Substitutions in a nanobody against a winged helix-turn-helix protein

The target was a winged helix-turn-helix domain-containing protein from Halieaceae, possibly a single domain of it: MVRFRIGTVDFFPEAYEVRVAGKPERMQPQVRNVLLCLVRNRGEVVSRETLMKEAWNGRYATDECLTRCIYLLRKQLRDNGLLETVPRIGYCLHNQGHADAPAPPVPPPFTQDPGKRERQPPGSSWFC

The starting nanobody, numbered sequentially along its chain, was: QVQLQESGGGLVQAGGSLRLSCAASGSPESFLYMGWYRQAPGKQRELVAAIYTRGERSYANSVKGRFTISRDNAANTVYLQMNSLKPEDTAVYYCNVLVLGPGSKLRRYWGQGTQVTVSS

The predicted pose of the binder on its target:
Amino acid sequence: MVRFRIGTVDFFPEAYEVRVAGKPERMQPQVRNVLLCLVRNRGEVVSRETLMKEAWNGRYATDECLTRCIYLLRKQLRDNGLLETVPRIGYCLHNQGHADAPAPPVPPPFTQDPGKRERQPPGSSWFC
Amino acid sequence: QVQLQESGGGLVQAGGSLRLSCAASGSPESFLYMGWYRQAPGKQRELVAAIYTRGERSYANSVKGRFTISRDNAANTVYLQMNSLKPEDTAVYYCNVLVLGPGSKLRRYWGQGTQVTVSS
Repeated sequence: MVRFRIGTVDFFPEAYEVRVAGKPERMQPQVRNVLLCLVRNRGEVVSRETLMKEAWNGRYATDECLTRCIYLLRKQLRDNGLLETVPRIGYCLHNQGHADAPAPPVPPPFTQDPGKRERQPPGSSWFC
Repeated sequence: QVQLQESGGGLVQAGGSLRLSCAASGSPESFLYMGWYRQAPGKQRELVAAIYTRGERSYANSVKGRFTISRDNAANTVYLQMNSLKPEDTAVYYCNVLVLGPGSKLRRYWGQGTQVTVSS
């Protein structure tokens, strides 16, 4: 199973979970997709637009949806300081200074026009 | 292939001023973001000030009113005017630029850093 170490947290993208001190915590799918995108681009700034395109796989998302996902993600990473906000631009997940497990498979290409889509209100749990 | 040349660091007494400069070369003229980070011993690197393509500026709360970021677009140079310096401003200051590269990929470049030391 592919594993990425992020500070003291282990991320298992295929299992949709992180492990903190060996204890598994389930990840909401969108939070997992955001983290996967950041891990694939680890050490680089990923724009808000790129995160929204890749993590929502062509479905409509708002800036609030991404901001909520980042909030939840920071909590699951135990606020370890590795996830940087680059104001008005995007986010960067910093390296630990050594190679981790191989990157997970690339998601399917974006093939849908996001201009027409169904969207749940910001208060819906499955968005965030 | 952006290259950053920092200058202006040094030793100064509390209450004094320094001006940091960072000249960028080898890059397109369209920086998304140019700014300064600092890192004190034992602390994480933190954003100090940034200037964006449209001229908006952002400052850390600890430096608002004392530091001013500015940019010379013709010279691709960013400046940090640091006034009313305090011992807690002591750190290595890093220039940072963010550009939009090929394939719409964001690329971030760092300077090598310049030491600023504020004595009490």

Every structure and binding outcome described here was predicted by computation rather than measured.

1. We began with three substitutions in the binder: tyrosine 33 to aspartate, tyrosine 52 to threonine and leucine 98 to alanine. Tyr33 in CDR1 had grazed target Val86. Tyr52 in CDR2 had lain against target Pro87, Arg88 and Ile89, hydrogen bonding to the Pro87 backbone, and Leu98 in CDR3 had touched target Val45 and Ile89. The variant looked like a worse binder in the prediction, so the starting design remained the current lead. No reliable pose emerged. Shrinking three side chains probably removed too much nonpolar contact.

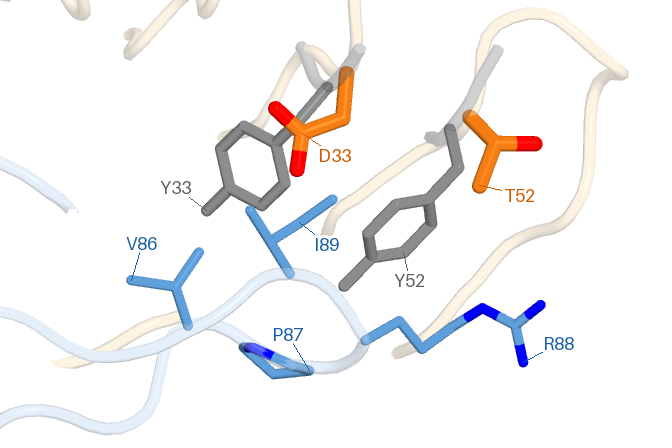
Tyrosine 52 to threonine and tyrosine 33 to aspartate, overlaid on the earlier pose near target Val86 through Ile89, with old side chains gray, new ones orange and target residues blue. In every panel, a dashed line is a polar contact in that particular model; some don't hold up in repeat predictions, and the text doesn't count them.

2. Next came arginine 108 to isoleucine, in CDR3. The arginine had rested against target Val45 and formed a salt bridge with target Glu84. Predicted binding was weaker, and the substitution was dropped. The model could not place this variant with confidence. Isoleucine might suit a valine neighbor, but it offers no charge to pair with Glu84.

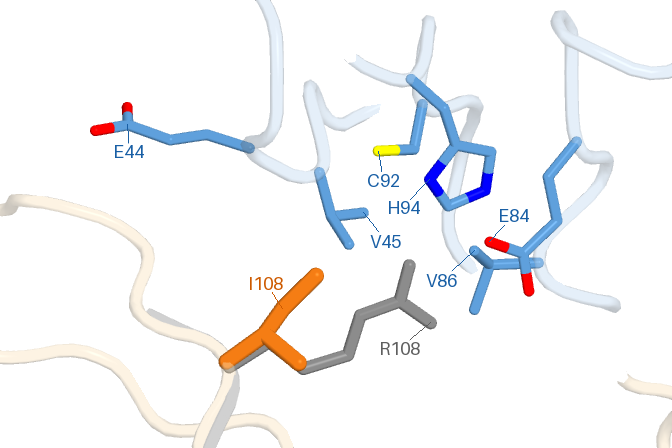
Arginine 108 to isoleucine, overlaid on the earlier pose near target Val45, Glu84 and Val86.

3. This variant changed leucine 32 to glutamine in CDR1, where the leucine had leaned on target Ile89. Computed affinity went up, and the variant became the current lead. The pose shifted, and Gln32 only brushed Ile89. The contacts did not explain the gain, though they suggested that a hydrophobic residue was dispensable here.

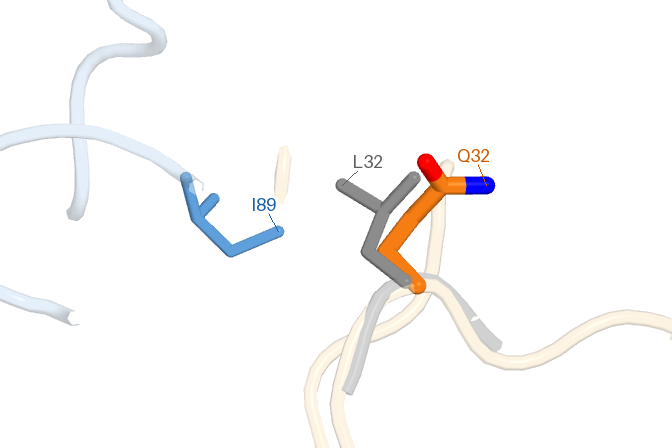
Leucine 32 to glutamine beside target Ile89, with the old binder overlaid on the new pose.

4. Here we had tyrosine 52 to serine, glutamate 56 to aspartate and arginine 108 to histidine. Tyr52 had covered target Pro87 through Ile89, Glu56 in CDR2 had formed a salt bridge with target Arg88, and Arg108 had paired with target Glu84. With these swapped in, the nanobody ended up a far weaker predicted binder, and the current lead stood. There was no trustworthy pose. Both salt bridges and an aromatic contact may have suffered, but their contributions could not be separated.

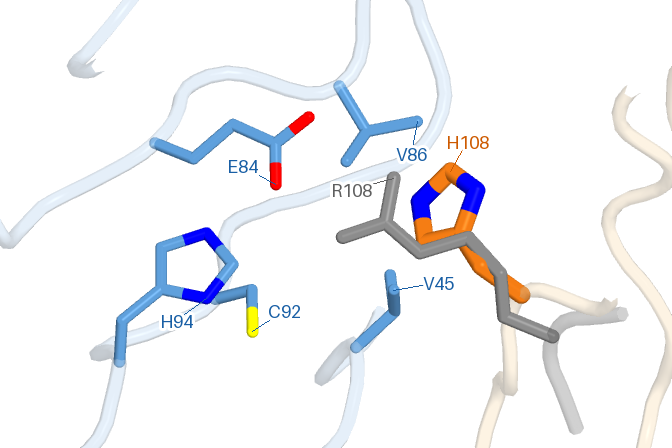
Arginine 108 to histidine, overlaid on the earlier pose near target Val45, Glu84 and Val86.

5. We then saw tyrosine 52 to methionine with arginine 108 to lysine. These positions had supplied the hydrogen bond to the target's Pro87 backbone and the salt bridge to its Glu84. Predicted affinity decreased sharply, and neither substitution was kept. The binding geometry was uncertain. Methionine preserved nonpolar bulk and lysine preserved charge, so these properties alone were apparently insufficient at one or both sites.

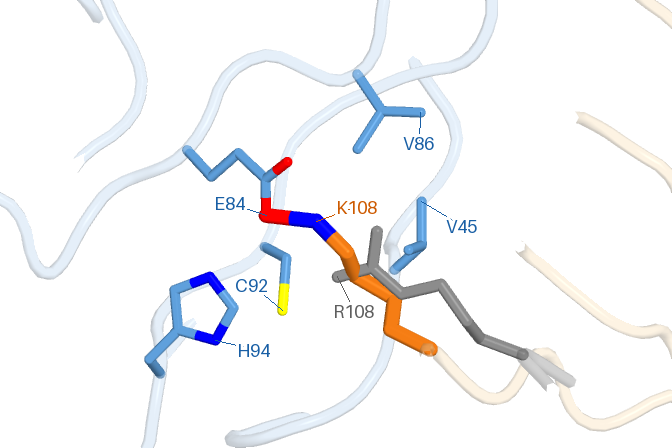
Arginine 108 to lysine near target Val45, Glu84, Val86, Cys92 and His94.

6. This variant paired tyrosine 52 to glutamine with arginine 108 to lysine, again replacing the residues that had met target Pro87 through Ile89 and Glu84. Against the current lead, it ranked far lower for predicted binding and was set aside. Again no dependable pose appeared. Glutamine can hydrogen bond but has no ring, although the shared lysine could equally have explained both losses.

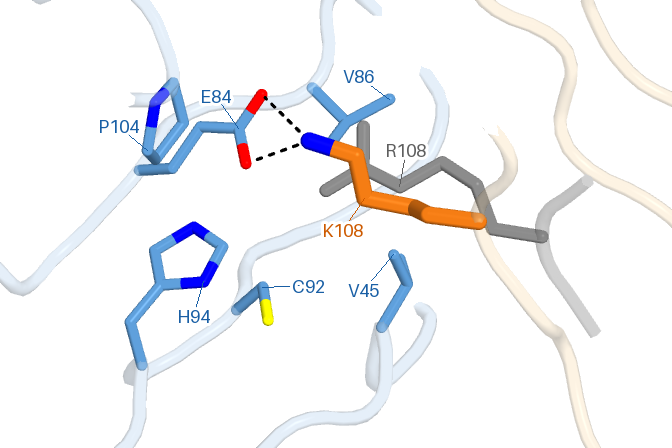
Arginine 108 to lysine near target Val45, Glu84, Val86 and Pro104.

7. Next was tyrosine 52 to histidine alone, replacing the ring that had lain along target Pro87, Arg88 and Ile89. The variant looked like a better binder in the model and became the current lead. In a shifted pose, His52 retained all three contacts and the hydrogen bond to the Pro87 backbone. A smaller polar ring may have fitted this target loop more comfortably, but the unchanged contacts gave no direct explanation.

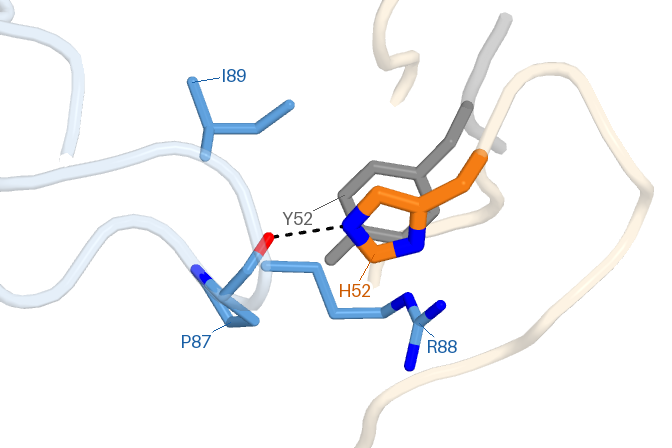
Tyrosine 52 to histidine beside target Pro87, Arg88 and Ile89.

8. Three substitutions came together: tyrosine 33 to tryptophan, serine 58 to proline and arginine 108 to threonine. Tyr33 had by now rested on target Val86, Ser58 in CDR2 had touched target Pro87, and Arg108 had paired with target Glu84. Predicted binding was much weaker, and all three were discarded. The variant could not be positioned reliably. Losing the arginine's charge was one plausible cause, alongside crowding by tryptophan or backbone strain from proline.

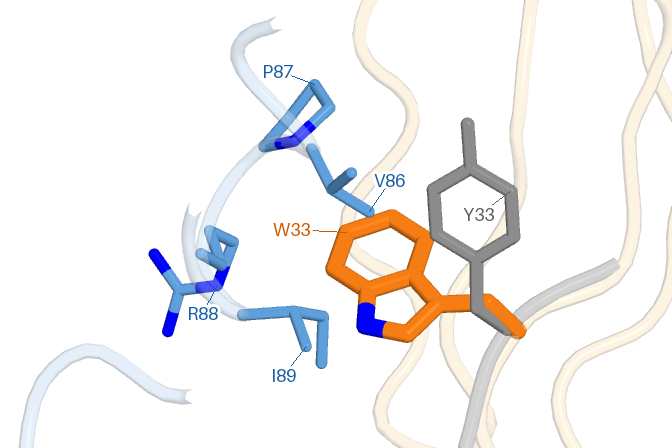
Tyrosine 33 to tryptophan, overlaid on the earlier pose near target Val86 through Ile89.

9. Within CDR3, we had leucine 98 to phenylalanine and serine 104 to arginine. Leu98 had touched target Val45 and Ile89, while Ser104 had made no consistent contact. Computed affinity went down, and the current lead was retained. Phe98 met Val45 and Val86, and Arg104 found no steady partner. As the pose moved, binder Tyr33 reached Ile89 and binder Leu106 lost target Ser47. The larger ring may have displaced the loop, though its effect was not isolated.

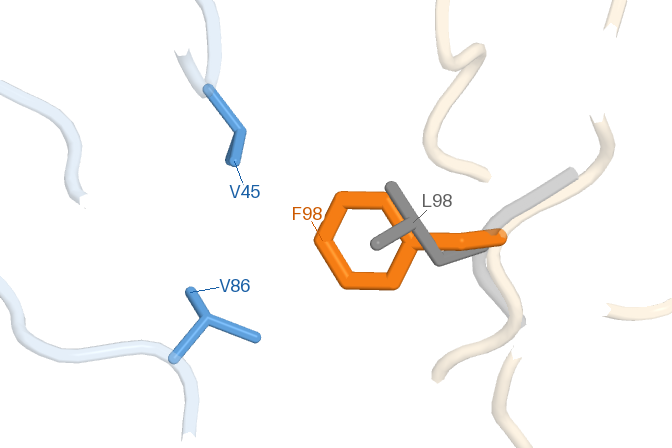
Leucine 98 to phenylalanine near target Val45 and Val86, with the old binder overlaid on the new pose.

10. Now came arginine 108 to lysine by itself, at the salt bridge with target Glu84. With lysine swapped in, the nanobody ended up a far weaker predicted binder, so arginine stayed. No convincing pose was found. Since the charge was preserved, the site probably needed arginine's reach and its flat guanidinium group, which can donate several hydrogen bonds. This substitution could also have accounted for variants 5 and 6.

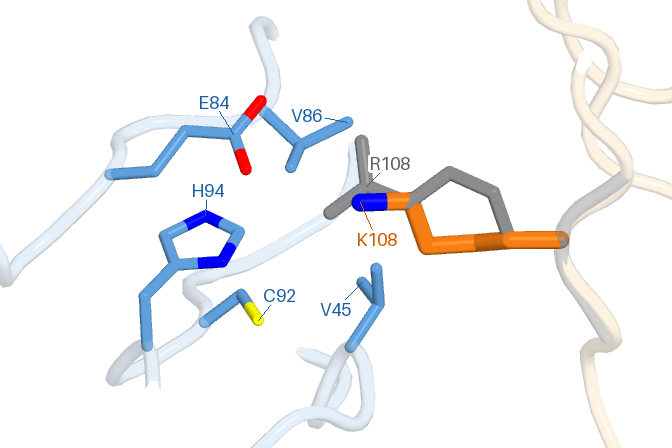
Arginine 108 to lysine, overlaid on the earlier pose near target Val45, Glu84 and Val86.

11. We next had glutamate 56 to arginine and leucine 98 to serine. Glu56 had formed a salt bridge with target Arg88, and Leu98 had sat against target Val45 and Ile89. Predicted affinity decreased greatly, and the pair was dropped. The pose was unresolved. Repulsion between two arginines and the loss of a hydrophobic contact were both plausible causes.

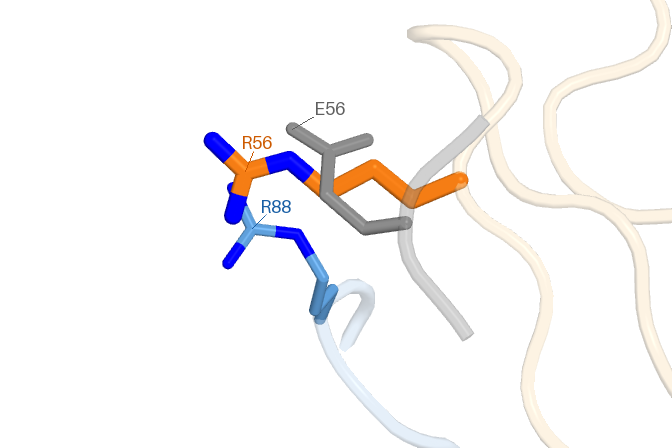
Glutamate 56 to arginine near target Arg88.

12. This variant changed serine 104 to asparagine, at a CDR3 position with no lasting target contact. It ranked about equally with the current lead for predicted binding and was not adopted. Asn104 likewise had no regular partner, although the pose shifted and binder Tyr33 gained contact with target Pro87. A small polar exchange away from the target probably mattered little.

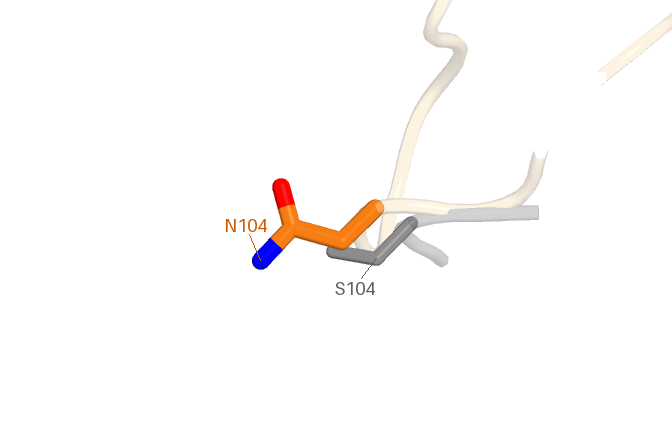
Serine 104 to asparagine, with the old binder overlaid on the new pose and no target residue close enough to draw.

13. Then came serine 58 to aspartate with leucine 98 to isoleucine. Ser58 had touched target Pro87, and Leu98 had touched target Val45 and Ile89. The variant looked like a far better binder in the prediction and became the current lead. Asp58 contacted Pro87 and Arg88, taking over the Arg88 salt bridge from binder Glu56, while Ile98 kept only Val45. In the shifted pose, binder Tyr33 gained Ile89 and binder Arg108 regained Val45. A better placed negative charge, tighter nonpolar packing or both may have produced the gain.

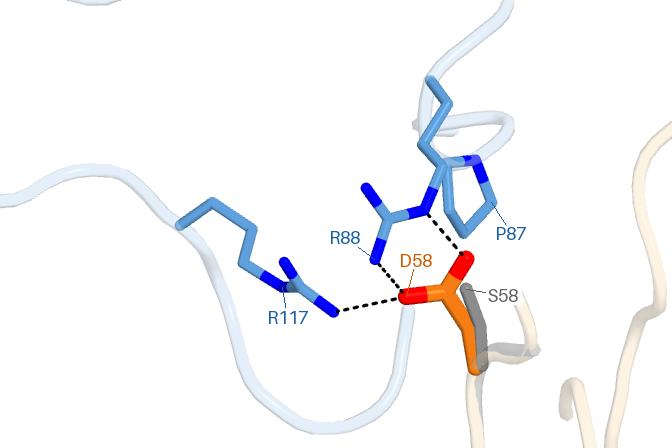
Serine 58 to aspartate near target Pro87, Arg88 and Arg117, with the old binder overlaid on the new pose.

14. Next was glutamate 56 to serine. In the current lead, Glu56 had touched target Arg88 without a salt bridge. Predicted binding was about the same, and the glutamate stayed. Ser56 still touched Arg88 in an adjusted pose. With binder Asp58 available to pair with that arginine, a charge at 56 was apparently unnecessary.

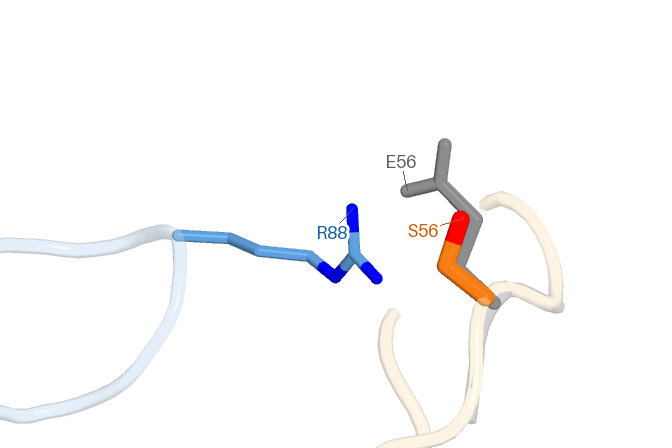
Glutamate 56 to serine beside target Arg88, with the old binder overlaid on the new pose.

15. This variant combined proline 28 to valine, tyrosine 33 to phenylalanine and threonine 53 to serine. Tyr33 had lain against target Val86 and Ile89, whereas Pro28 in CDR1 and Thr53 in CDR2 had made no stable contact. Computed affinity rose, making this the current lead. Phe33 kept both contacts, and Val28 and Ser53 still had no steady partners. The pose shifted, and binder Asp58 lost target Pro87. Removing a hydroxyl may have suited the nonpolar patch, but the other substitutions could have helped by reshaping the loops.

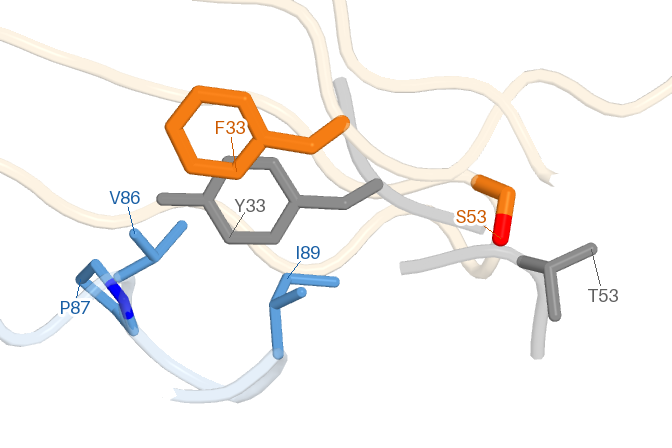
Tyrosine 33 to phenylalanine and threonine 53 to serine near target Val86, Pro87 and Ile89.

16. Here we had phenylalanine 33 to aspartate, lysine 105 to threonine and arginine 108 to tyrosine. Phe33 had covered target Val86 and Ile89, Lys105 in CDR3 had paired with target Glu44, and Arg108 had met target Val45 and Glu84. With these swapped in, the nanobody ended up a far weaker predicted binder, and the current lead held. No credible pose remained. Removing two salt bridges while putting a charge against a hydrophobic patch was the likely explanation.

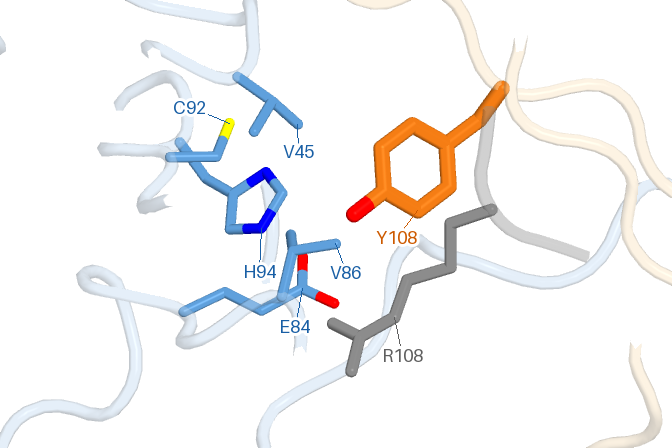
Arginine 108 to tyrosine near target Val45, Glu84, Val86, Cys92 and His94.

The best design overall was variant 15, which carried Val28, Gln32, Phe33, His52, Ser53, Asp58 and Ile98. It had a confidently modelled interface and far better predicted binding than the start. Its sequence was: QVQLQESGGGLVQAGGSLRLSCAASGSVESFQFMGWYRQAPGKQRELVAAIHSRGERDYANSVKGRFTISRDNAANTVYLQMNSLKPEDTAVYYCNVIVLGPGSKLRRYWGQGTQVTVSS

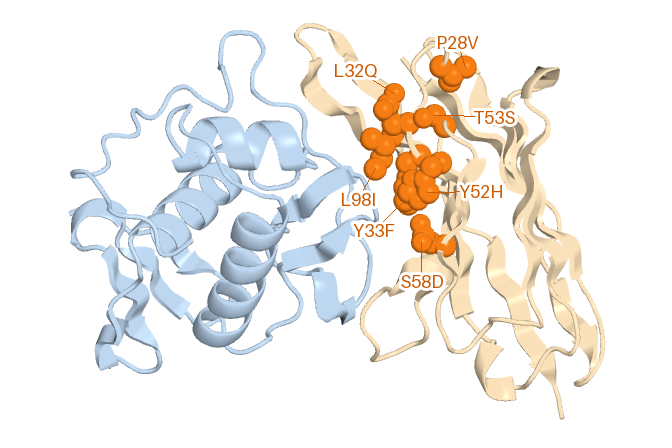
The final complex, with the target pale blue, the binder pale orange and side chains that differ from the start as orange spheres.

So what did this target want? Above all, the predictions favored arginine at binder position 108, against target Glu84 and Val45. Every replacement fared worse, even lysine. They also favored an acidic partner for target Arg88, finally Asp58, which left position 56 tolerant of serine. Between these charges, they favored modest rings: Phe33 on target Val86 and Ile89, and His52 along target Pro87 and Arg88. Leucine or isoleucine suited position 98, although Ile98 was not among the final contacts.

Other binder residues completed the interface without being tested alone. Lys105 paired with target Glu44, and Leu106 lay against target Val45 and Ser47. From the framework, Leu47 touched target Pro87, while Tyr37 and Gln44 hydrogen bonded to target Glu84 and the Asn80 backbone, respectively.

The predictions argued most firmly against replacing Arg108. More tentatively, because these substitutions came only in combinations, they disfavored aspartate or tryptophan at 33, loss of the ring at 52, arginine at 56, proline at 58, and small or aromatic side chains at 98.